A nanobody against a CdiI immunity protein domain

A surface that mixes aromatic rings with carboxylates poses a double problem. The rings must be covered closely, yet any acid buried along with them gives up water and needs a polar partner in return. The site considered here, on a CdiI immunity protein domain-containing protein from Rhodobacterales, presented such a mixture, much of it on loops.

Target sequence: MVSLDSWKRTMFLLCGPETYDPDALKAGLEIDPDDSRRFRERFEAVLRYRPLTADEYEKDIGFHFDNDEEMYGYLRAMFDFLFQRGPFPE

Starting nanobody: EVQLVESGGGLVQPGRSLTLSCAASGFTISSRAMGWYRQAPGKQRELVAAIVGGLYAAADSVKGRFTISRDNAKNSIYLQMNSLRPEDTALYYCAAKQLLRPGEKYWGQGTQVTVSS

Predicted complex (target, then binder):
């Protein structure tokens, strides 16, 4: 799986406040199955082990959340959009 | 035709407040990533605050002082600017993510904010 730092960098670049483009991330993941699997595995680990606080996410990616539960709810919605045919995460 | 019109800029003393407004026409803002950017003389344009659905962000330099908000009924976004400092002096732009091309943004004309004693 990709590193946590690599995962954060991807989220910053494609799903951050300056360039919020979850569709582009999804399309990029569909091009290369090995990249998709590695990214998905890290994302699953993030959701399972919850290594980030809302403050860390805001510092590193940019979006504000009032608490960790709100942030992980959003991250679950992003995972569902990218991998589970869920609605656009907003 | 897509149009963004900023207003509310002006000359203010440090520590004072301003509210910037951006009225959008030609599209519905509720379905778009919207933001405020600023450009000071000799510097690159930088993101100040962004709003996407229920998500929002503010640059570290303005966090706690500036708040972005959206009024879908008026098809407008706002920037509440409190505790203004001289380094906030810049031309402030409203932006919307391009509807048909990823990565492109529509820009307004900008509104000047000058913070000076």
């Amino acid at each position: 799986m990709v590193s946590l730092d690599s995962w954060k960098r991807t989220m910053f670049l494609l799903c951050g406040p300056e360039t919020y483009d979850p569709d582009a991330l999804k399309a990029g993941l569909e091009i290369d199955p090995d990249d998709s699997r590695r990214f998905r595995e890290r994302f699953e680990a993030v959701l399972r082990y919850r290594p980030l606080t809302a403050d860390e996410y805001e510092k590193d990616i940019g979006f504000h959340f009032d608490n960790d539960e709100e942030m992980y709810g959003y991250l679950r919605a992003m995972f569902d959009f990218l991998f589970q045919r869920g609605p656009f995460p907003e | 035709e897509v149009q963004l019109v900023e207003s509310g800029g002006g000359l203010v003393q440090p520590g004072r407040s301003l509210t910037l407004s951006c009225a959008a026409s030609g599209f519905t803002i509720s379905s778009r990533a919207m933001g405020w950017y600023r450009q000071a003389p000799g510097k690159q344009r930088e993101l100040v605050a962004a709003i996407v659905g229920g998500l929002y962000a503010a640059a570290d330099s303005v966090k706690g002082r500036f708040t972005i908000s959206r009024d879908n009924a008026k098809n407008s976004i706002y920037l509440q600017m409190n505790s203004l400092r001289p380094e906030d002096t810049a031309l402030y732009y409203c932006a919307a993510k391009q509807l048909l091309r990823p990565g492109e943004k529509y820009w307004g004309q900008g509104t000047q904010v000058t913070v000076s004693s």

Every structure, gain and loss described here was estimated by computation, and none was measured. Residues are numbered sequentially along each chain, without an antibody numbering scheme.

At the start, the nanobody's CDR2 loop covered target P17, Y20, F63, H64, F65 and Y74. From the framework, L47 lay against target P17 and E18, and K63 paired with target E58. Each mutant was made from the best design so far, the incumbent, and replaced it only if favored.

The first mutant combined V to I at position 52 with Y to T at position 56, both in CDR2. V52 had rested on target Y20 and F63, while Y56 had packed against target H64 and hydrogen bonded to it. By the model, this mutant was less likely to bind. It could not be placed reliably on the target, so contacts offered no explanation, and neither mutation could be singled out.

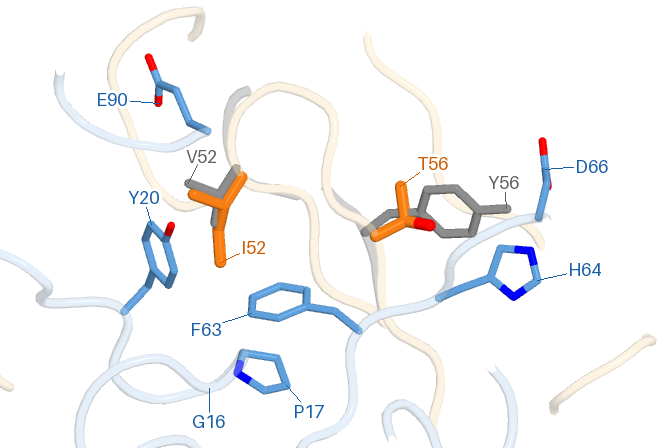
V to I at position 52 and Y to T at position 56 near target Y20, F63 and H64, with old side chains gray, new ones orange and target residues blue. Dashes in these pictures mark polar contacts in a single prediction; some don't hold up in repeat predictions, and the text doesn't count them.

In CDR3, L to R at position 99 replaced a leucine that had no steady partner. The mutation was predicted to be advantageous and was carried forward. R99 formed a salt bridge with target D23, while binder K97 reached target D21 and binder K105 hydrogen bonded to the backbone of target E18. A positive charge probably suited this acidic neighborhood better than a hydrocarbon did.

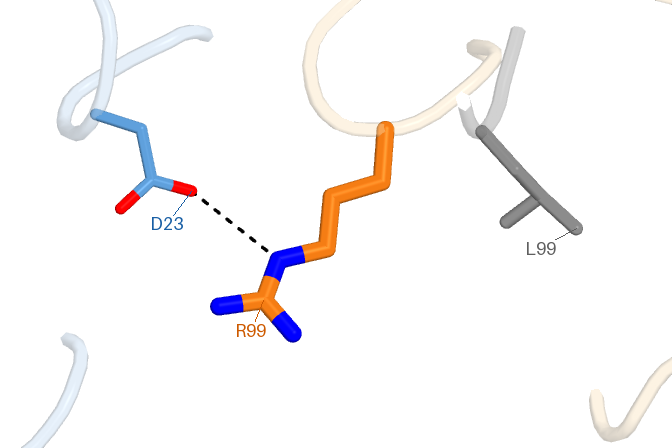
L to R at position 99 beside target D23, with the old binder laid onto the new pose.

The next mutant carried S to K at position 30 in CDR1 and L to M at position 55 in CDR2. S30 had made no lasting contact, whereas L55 had sat among target Y20, F63, F65 and Y74. The calculation favored the pair, and both entered the incumbent. K30 remained unengaged, and M55 met the same rings as the leucine. Flexible, polarizable methionine may have fitted them better, or the lysine may have complemented the target's negative charge from a distance; the two effects were not separated.

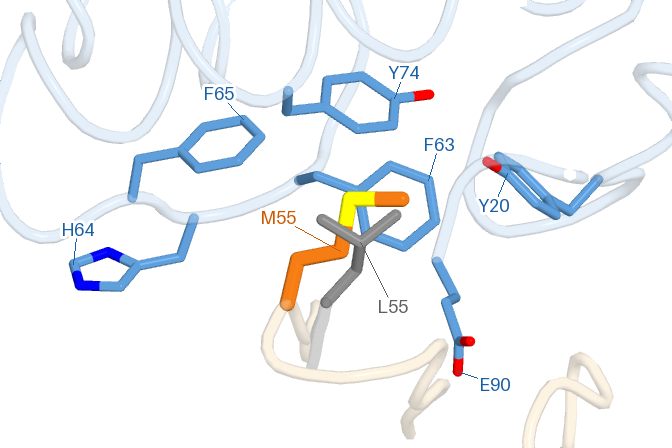
L to M at position 55 among target Y20, F63, F65 and Y74.

A to N at position 57 altered a CDR2 alanine that touched target P17 and F63. This was predicted to be damaging. N57 kept the proline contact and hydrogen bonded to the backbone of target G62, but lost F63. The new bond apparently did not repay the cost of putting an amide against a nonpolar surface.

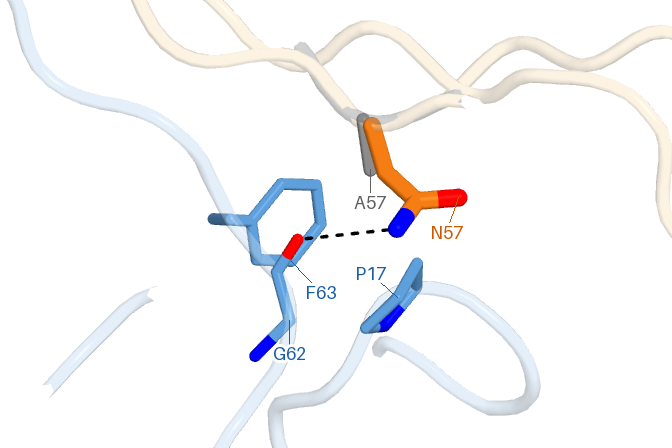
A to N at position 57 with target P17, G62 and F63.

L to N at position 100 changed a CDR3 leucine that lay against target D23. The model made this mutant much more likely to bind, and it became the incumbent. N100 hydrogen bonded to D23 through its backbone, and its neighbors rearranged. Binder K97 gained a salt bridge to D23 and contact with target F88, and binder V52 reached target E90. Binder R99 gave up D23 and in this pose paired with E90, while binder S31 and K105 lost their hydrogen bonds to the target. Removing a greasy group from beside a carboxylate may have let the loop settle into a better polar fit.

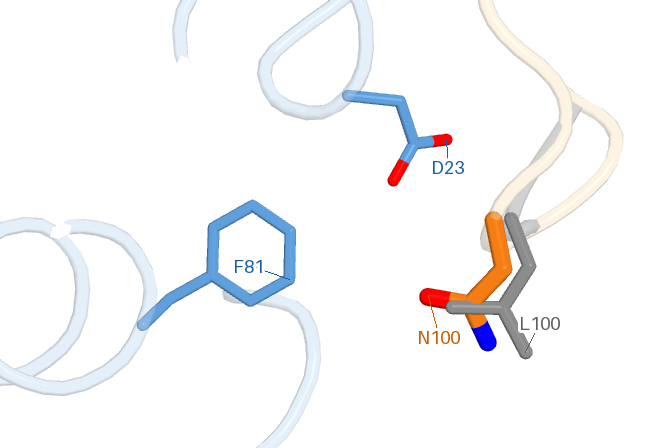
L to N at position 100 near target D23 and F81, with the old binder superimposed on the new pose.

R to F at position 99 then exchanged the arginine, which lay along target F88 and E90 and formed a salt bridge with the latter. The calculation strongly disfavored the exchange. F99 still touched F88 but no longer engaged E90, which binder S31 now contacted. Aromatic packing seemed a poor substitute for the charge pair.

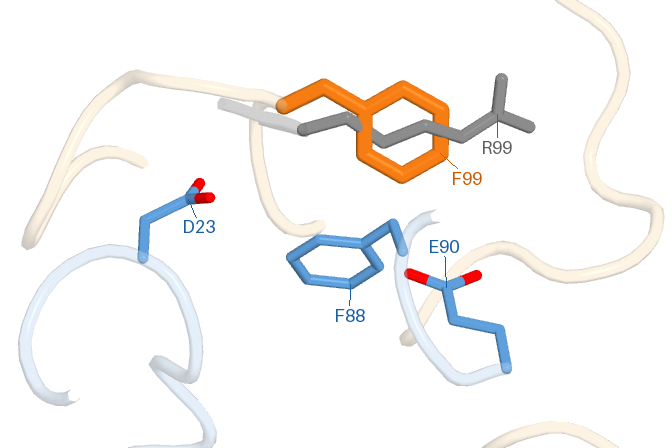
R to F at position 99 with target D23, F88 and E90.

A to S at position 57 added a hydroxyl to the methyl group facing target P17 and F63. The predicted damage was large. S57 retained only P17, and in CDR3, K97 lost target D23 and F88, although R99 regained D23. Serine and asparagine had both forfeited F63, which suggested that polarity was unwelcome here even in a small side chain.

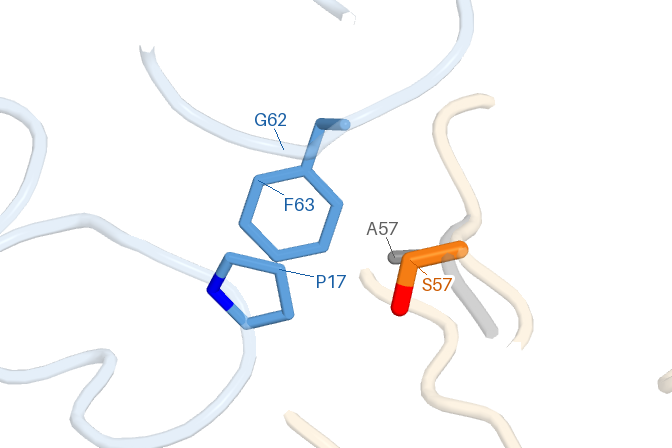
A to S at position 57 beside target P17, G62 and F63.

Another mutant joined Y to T at position 56 with K to G at position 97. Y56 had held target H64, and K97 had bridged target D21 and D23 while leaning on F88. This combination was far less likely to bind, by the model. T56 preserved only the main-chain hydrogen bond to H64, and G97 had no stable contact. Binder R99 and N100 also let go of target E90 and D23, respectively. Loss of the ring, the charge or both could have been responsible.

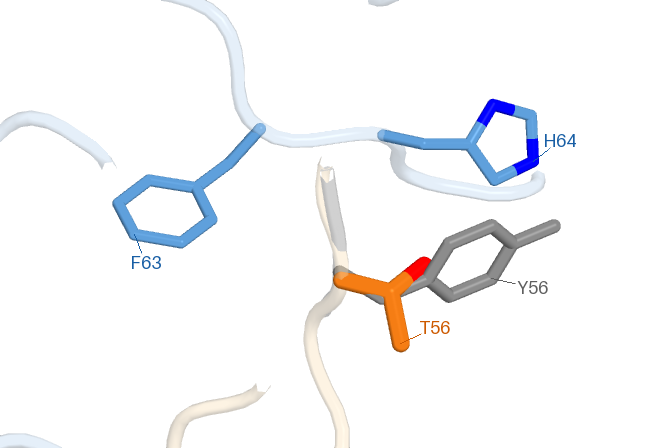
Y to T at position 56 with target F63 and H64.

V to S at position 52 came together with K to P at position 97. The valine had touched target Y20, F63 and E90, and the lysine target D21, D23 and F88. The pair was heavily disfavored by the calculation. S52 kept only Y20, which P97 merely grazed, and binder R101 lost its backbone hydrogen bond to D23. Reduced aromatic cover, missing salt bridges and proline's constraint on the loop were all plausible causes.

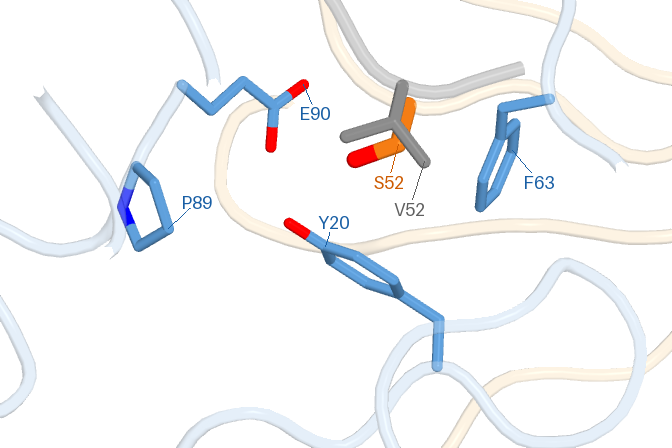
V to S at position 52 near target Y20, F63 and E90.

P to N at position 102 replaced a CDR3 proline seated on the helical target residues D23 and A24. It was predicted to be severely damaging. N102 found no steady partner, binder K97 lost its bridge to D23, and framework Y37 lost its hydrogen bond to the backbone of target E18. The proline probably both supplied contact surface and held the loop in shape.

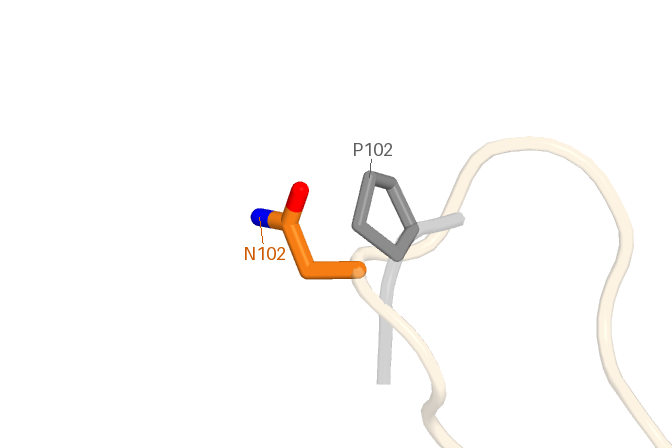
P to N at position 102, with the old binder laid onto the new pose and no target residue near enough to be drawn.

K to R at position 97 and R to Y at position 99 changed the residues paired with target D21 and D23 and with target E90, respectively. The calculation disfavored this mutant. R97 kept the aspartate bridges and the contact with target F88, and added a hydrogen bond to the backbone of target Y20. Y99 met E90 with a hydrogen bond in place of a salt bridge, and binder N100 and R101 lost their backbone bonds to D23. The cost may have come from the missing charge at 99 or from a bulkier group at 97 displacing the loop.

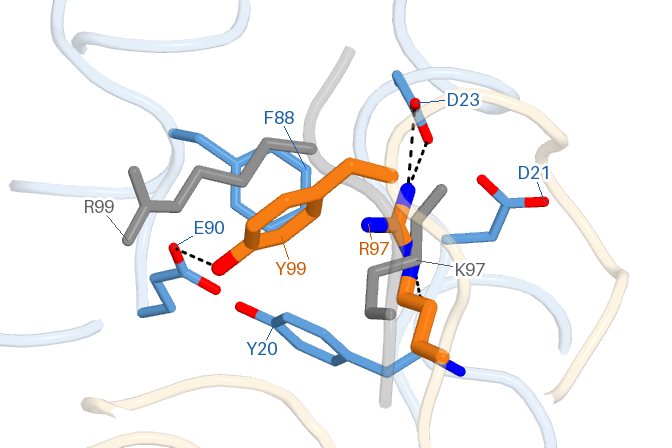
K to R at position 97 and R to Y at position 99 among target Y20, D21, D23, F88 and E90.

K to S at position 105 shortened a CDR3 lysine that only brushed target E18, T19 and Y20. By the model, binding became much less likely. S105 made no steady contact, and binder K97 lost its bridges to target D21 and D23, although binder K63 and R99 gained bridges of their own. The lysine's slight contacts did not explain so large an effect; it may have acted through longer-range attraction or by positioning CDR3.

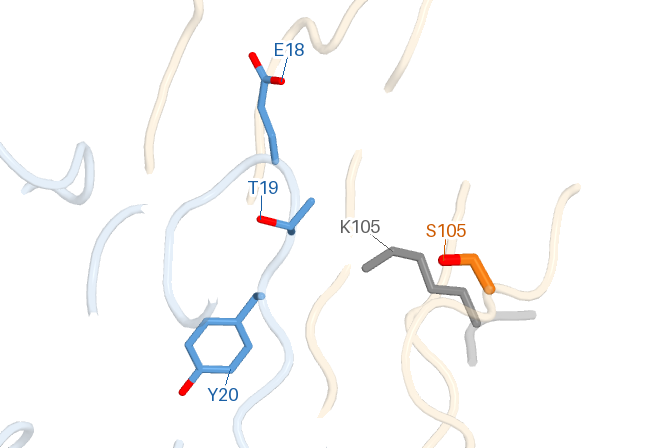
K to S at position 105 beside target E18, T19 and Y20.

S to R at position 31 in CDR1 was combined with Y to T at position 56. S31 had scarcely reached target E90, and Y56 had lain on target H64. The combination was predicted to be highly damaging. R31 touched E90 without forming a salt bridge, T56 again kept only its main-chain bond, and binder K97 lost target D23 and F88. Every mutant containing T56 had been disfavored, which hinted that the tyrosine mattered, although it was never changed alone.

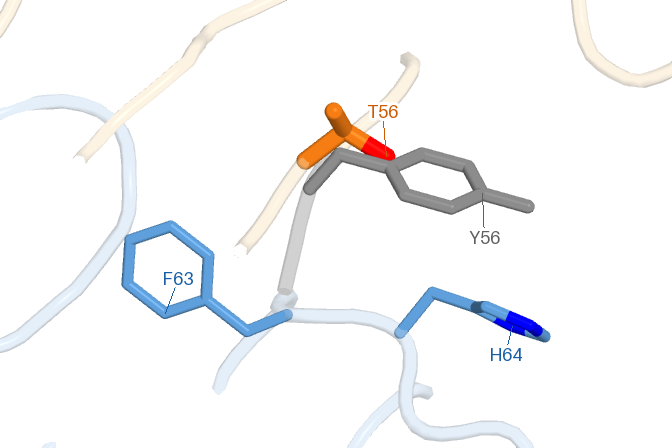
Y to T at position 56 next to target F63 and H64.

G to H at position 54 in CDR2 accompanied K to N at position 105. Both old residues had been peripheral, the glycine skimming target H64 and the lysine target E18 through Y20. The model judged the mutant less likely to bind. H54 made only glancing contact with target H64, E70 and E90, and N105 had no steady partner. Binder K97 again lost its aspartate bridges, consistent with a supporting role for K105, though the histidine may have contributed.

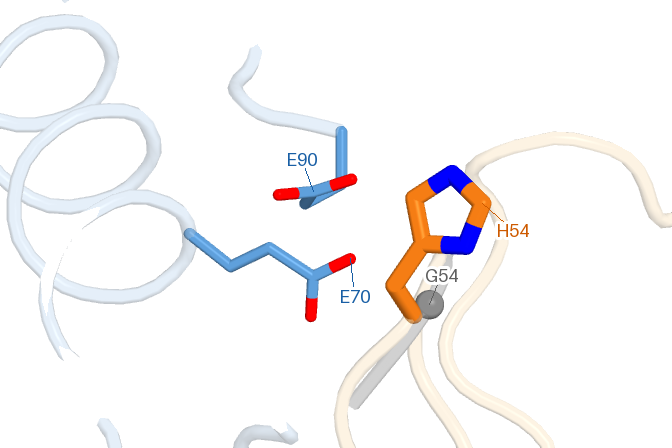
G to H at position 54 near target E70 and E90.

K to F at position 97 was paired with G to K at position 103. K97 had engaged target D21, D23 and F88, and the backbone of G103, also in CDR3, had hydrogen bonded to D21. The calculation disfavored the result by a wide margin. F97 only skirted target P17 through Y20, K103 held nothing steadily, and binder R99 shifted from target E90 to D23. A lysine elsewhere in the loop apparently could not make up for the contacts removed.

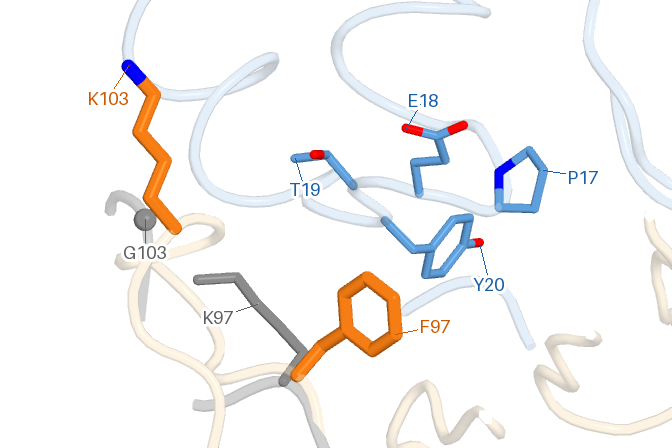
K to F at position 97 and G to K at position 103 near target P17 through Y20, with the old binder superimposed on the new pose.

A to V at position 57 was made with G to D at position 103. The alanine had fitted against target P17 and F63, and the glycine had bonded to target D21. This mutant was far less likely to bind, by the model. No dependable pose emerged, so the cause remained uncertain. Crowding by the branched valine and repulsion between the new aspartate and D21 were both possible.

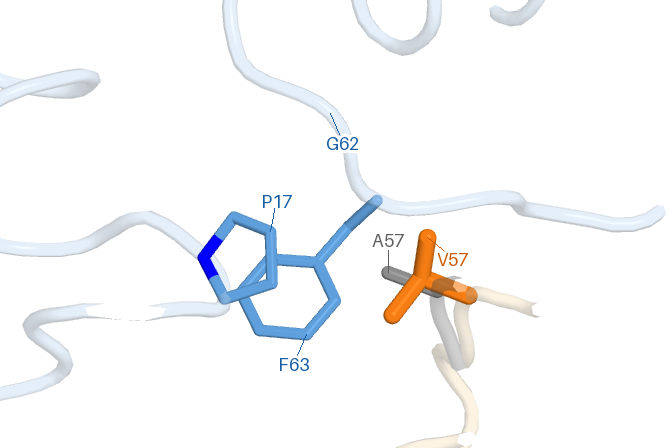
A to V at position 57 with target P17, G62 and F63.

The best design overall was therefore the fifth mutant, carrying S to K at position 30, L to M at position 55, L to R at position 99 and L to N at position 100. The calculation favored it greatly over the start, and its interface was predicted with confidence.

Final nanobody: EVQLVESGGGLVQPGRSLTLSCAASGFTIKSRAMGWYRQAPGKQRELVAAIVGGMYAAADSVKGRFTISRDNAKNSIYLQMNSLRPEDTALYYCAAKQRNRPGEKYWGQGTQVTVSS

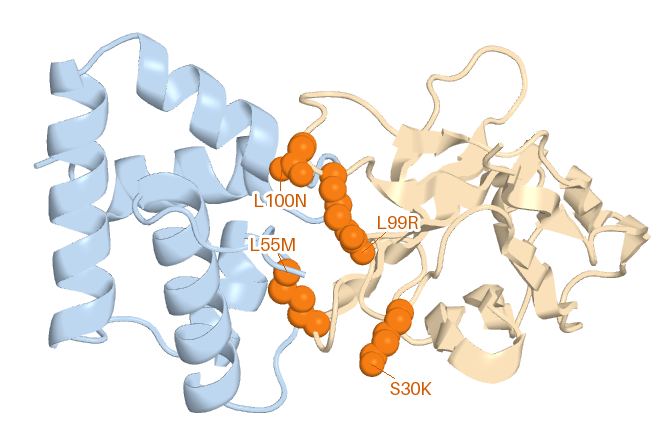
The whole final complex, with the target pale blue, the binder pale orange and the side chains that differ from the start as orange spheres.

The predictions favored a binder that met the rings and the acids with different loops. In CDR2, they favored nonpolar V52 and M55 against the target's aromatic cluster, tyrosine at 56 on target H64, and alanine at 57 against target P17 and F63, though only position 57 was varied alone. Binder A33, Y37, L47 and A50 completed the cover of target P17, E18 and Y20.

In CDR3, they favored positive side chains at 97, for target D21 and D23, and at 99, for target E90, with a supporting lysine at 105. Between these, asparagine at 100, proline at 102 and glycine at 103 belonged to a stretch that offered its backbone to the target's aspartates. The changes to avoid were polar groups at 57, hydrophobic side chains at 99 or 100, and loss of the proline at 102 or the lysine at 105. On the less direct evidence of paired mutations, the same held for removing the charge at 97, shrinking the tyrosine at 56 or adding a charged side chain at 103.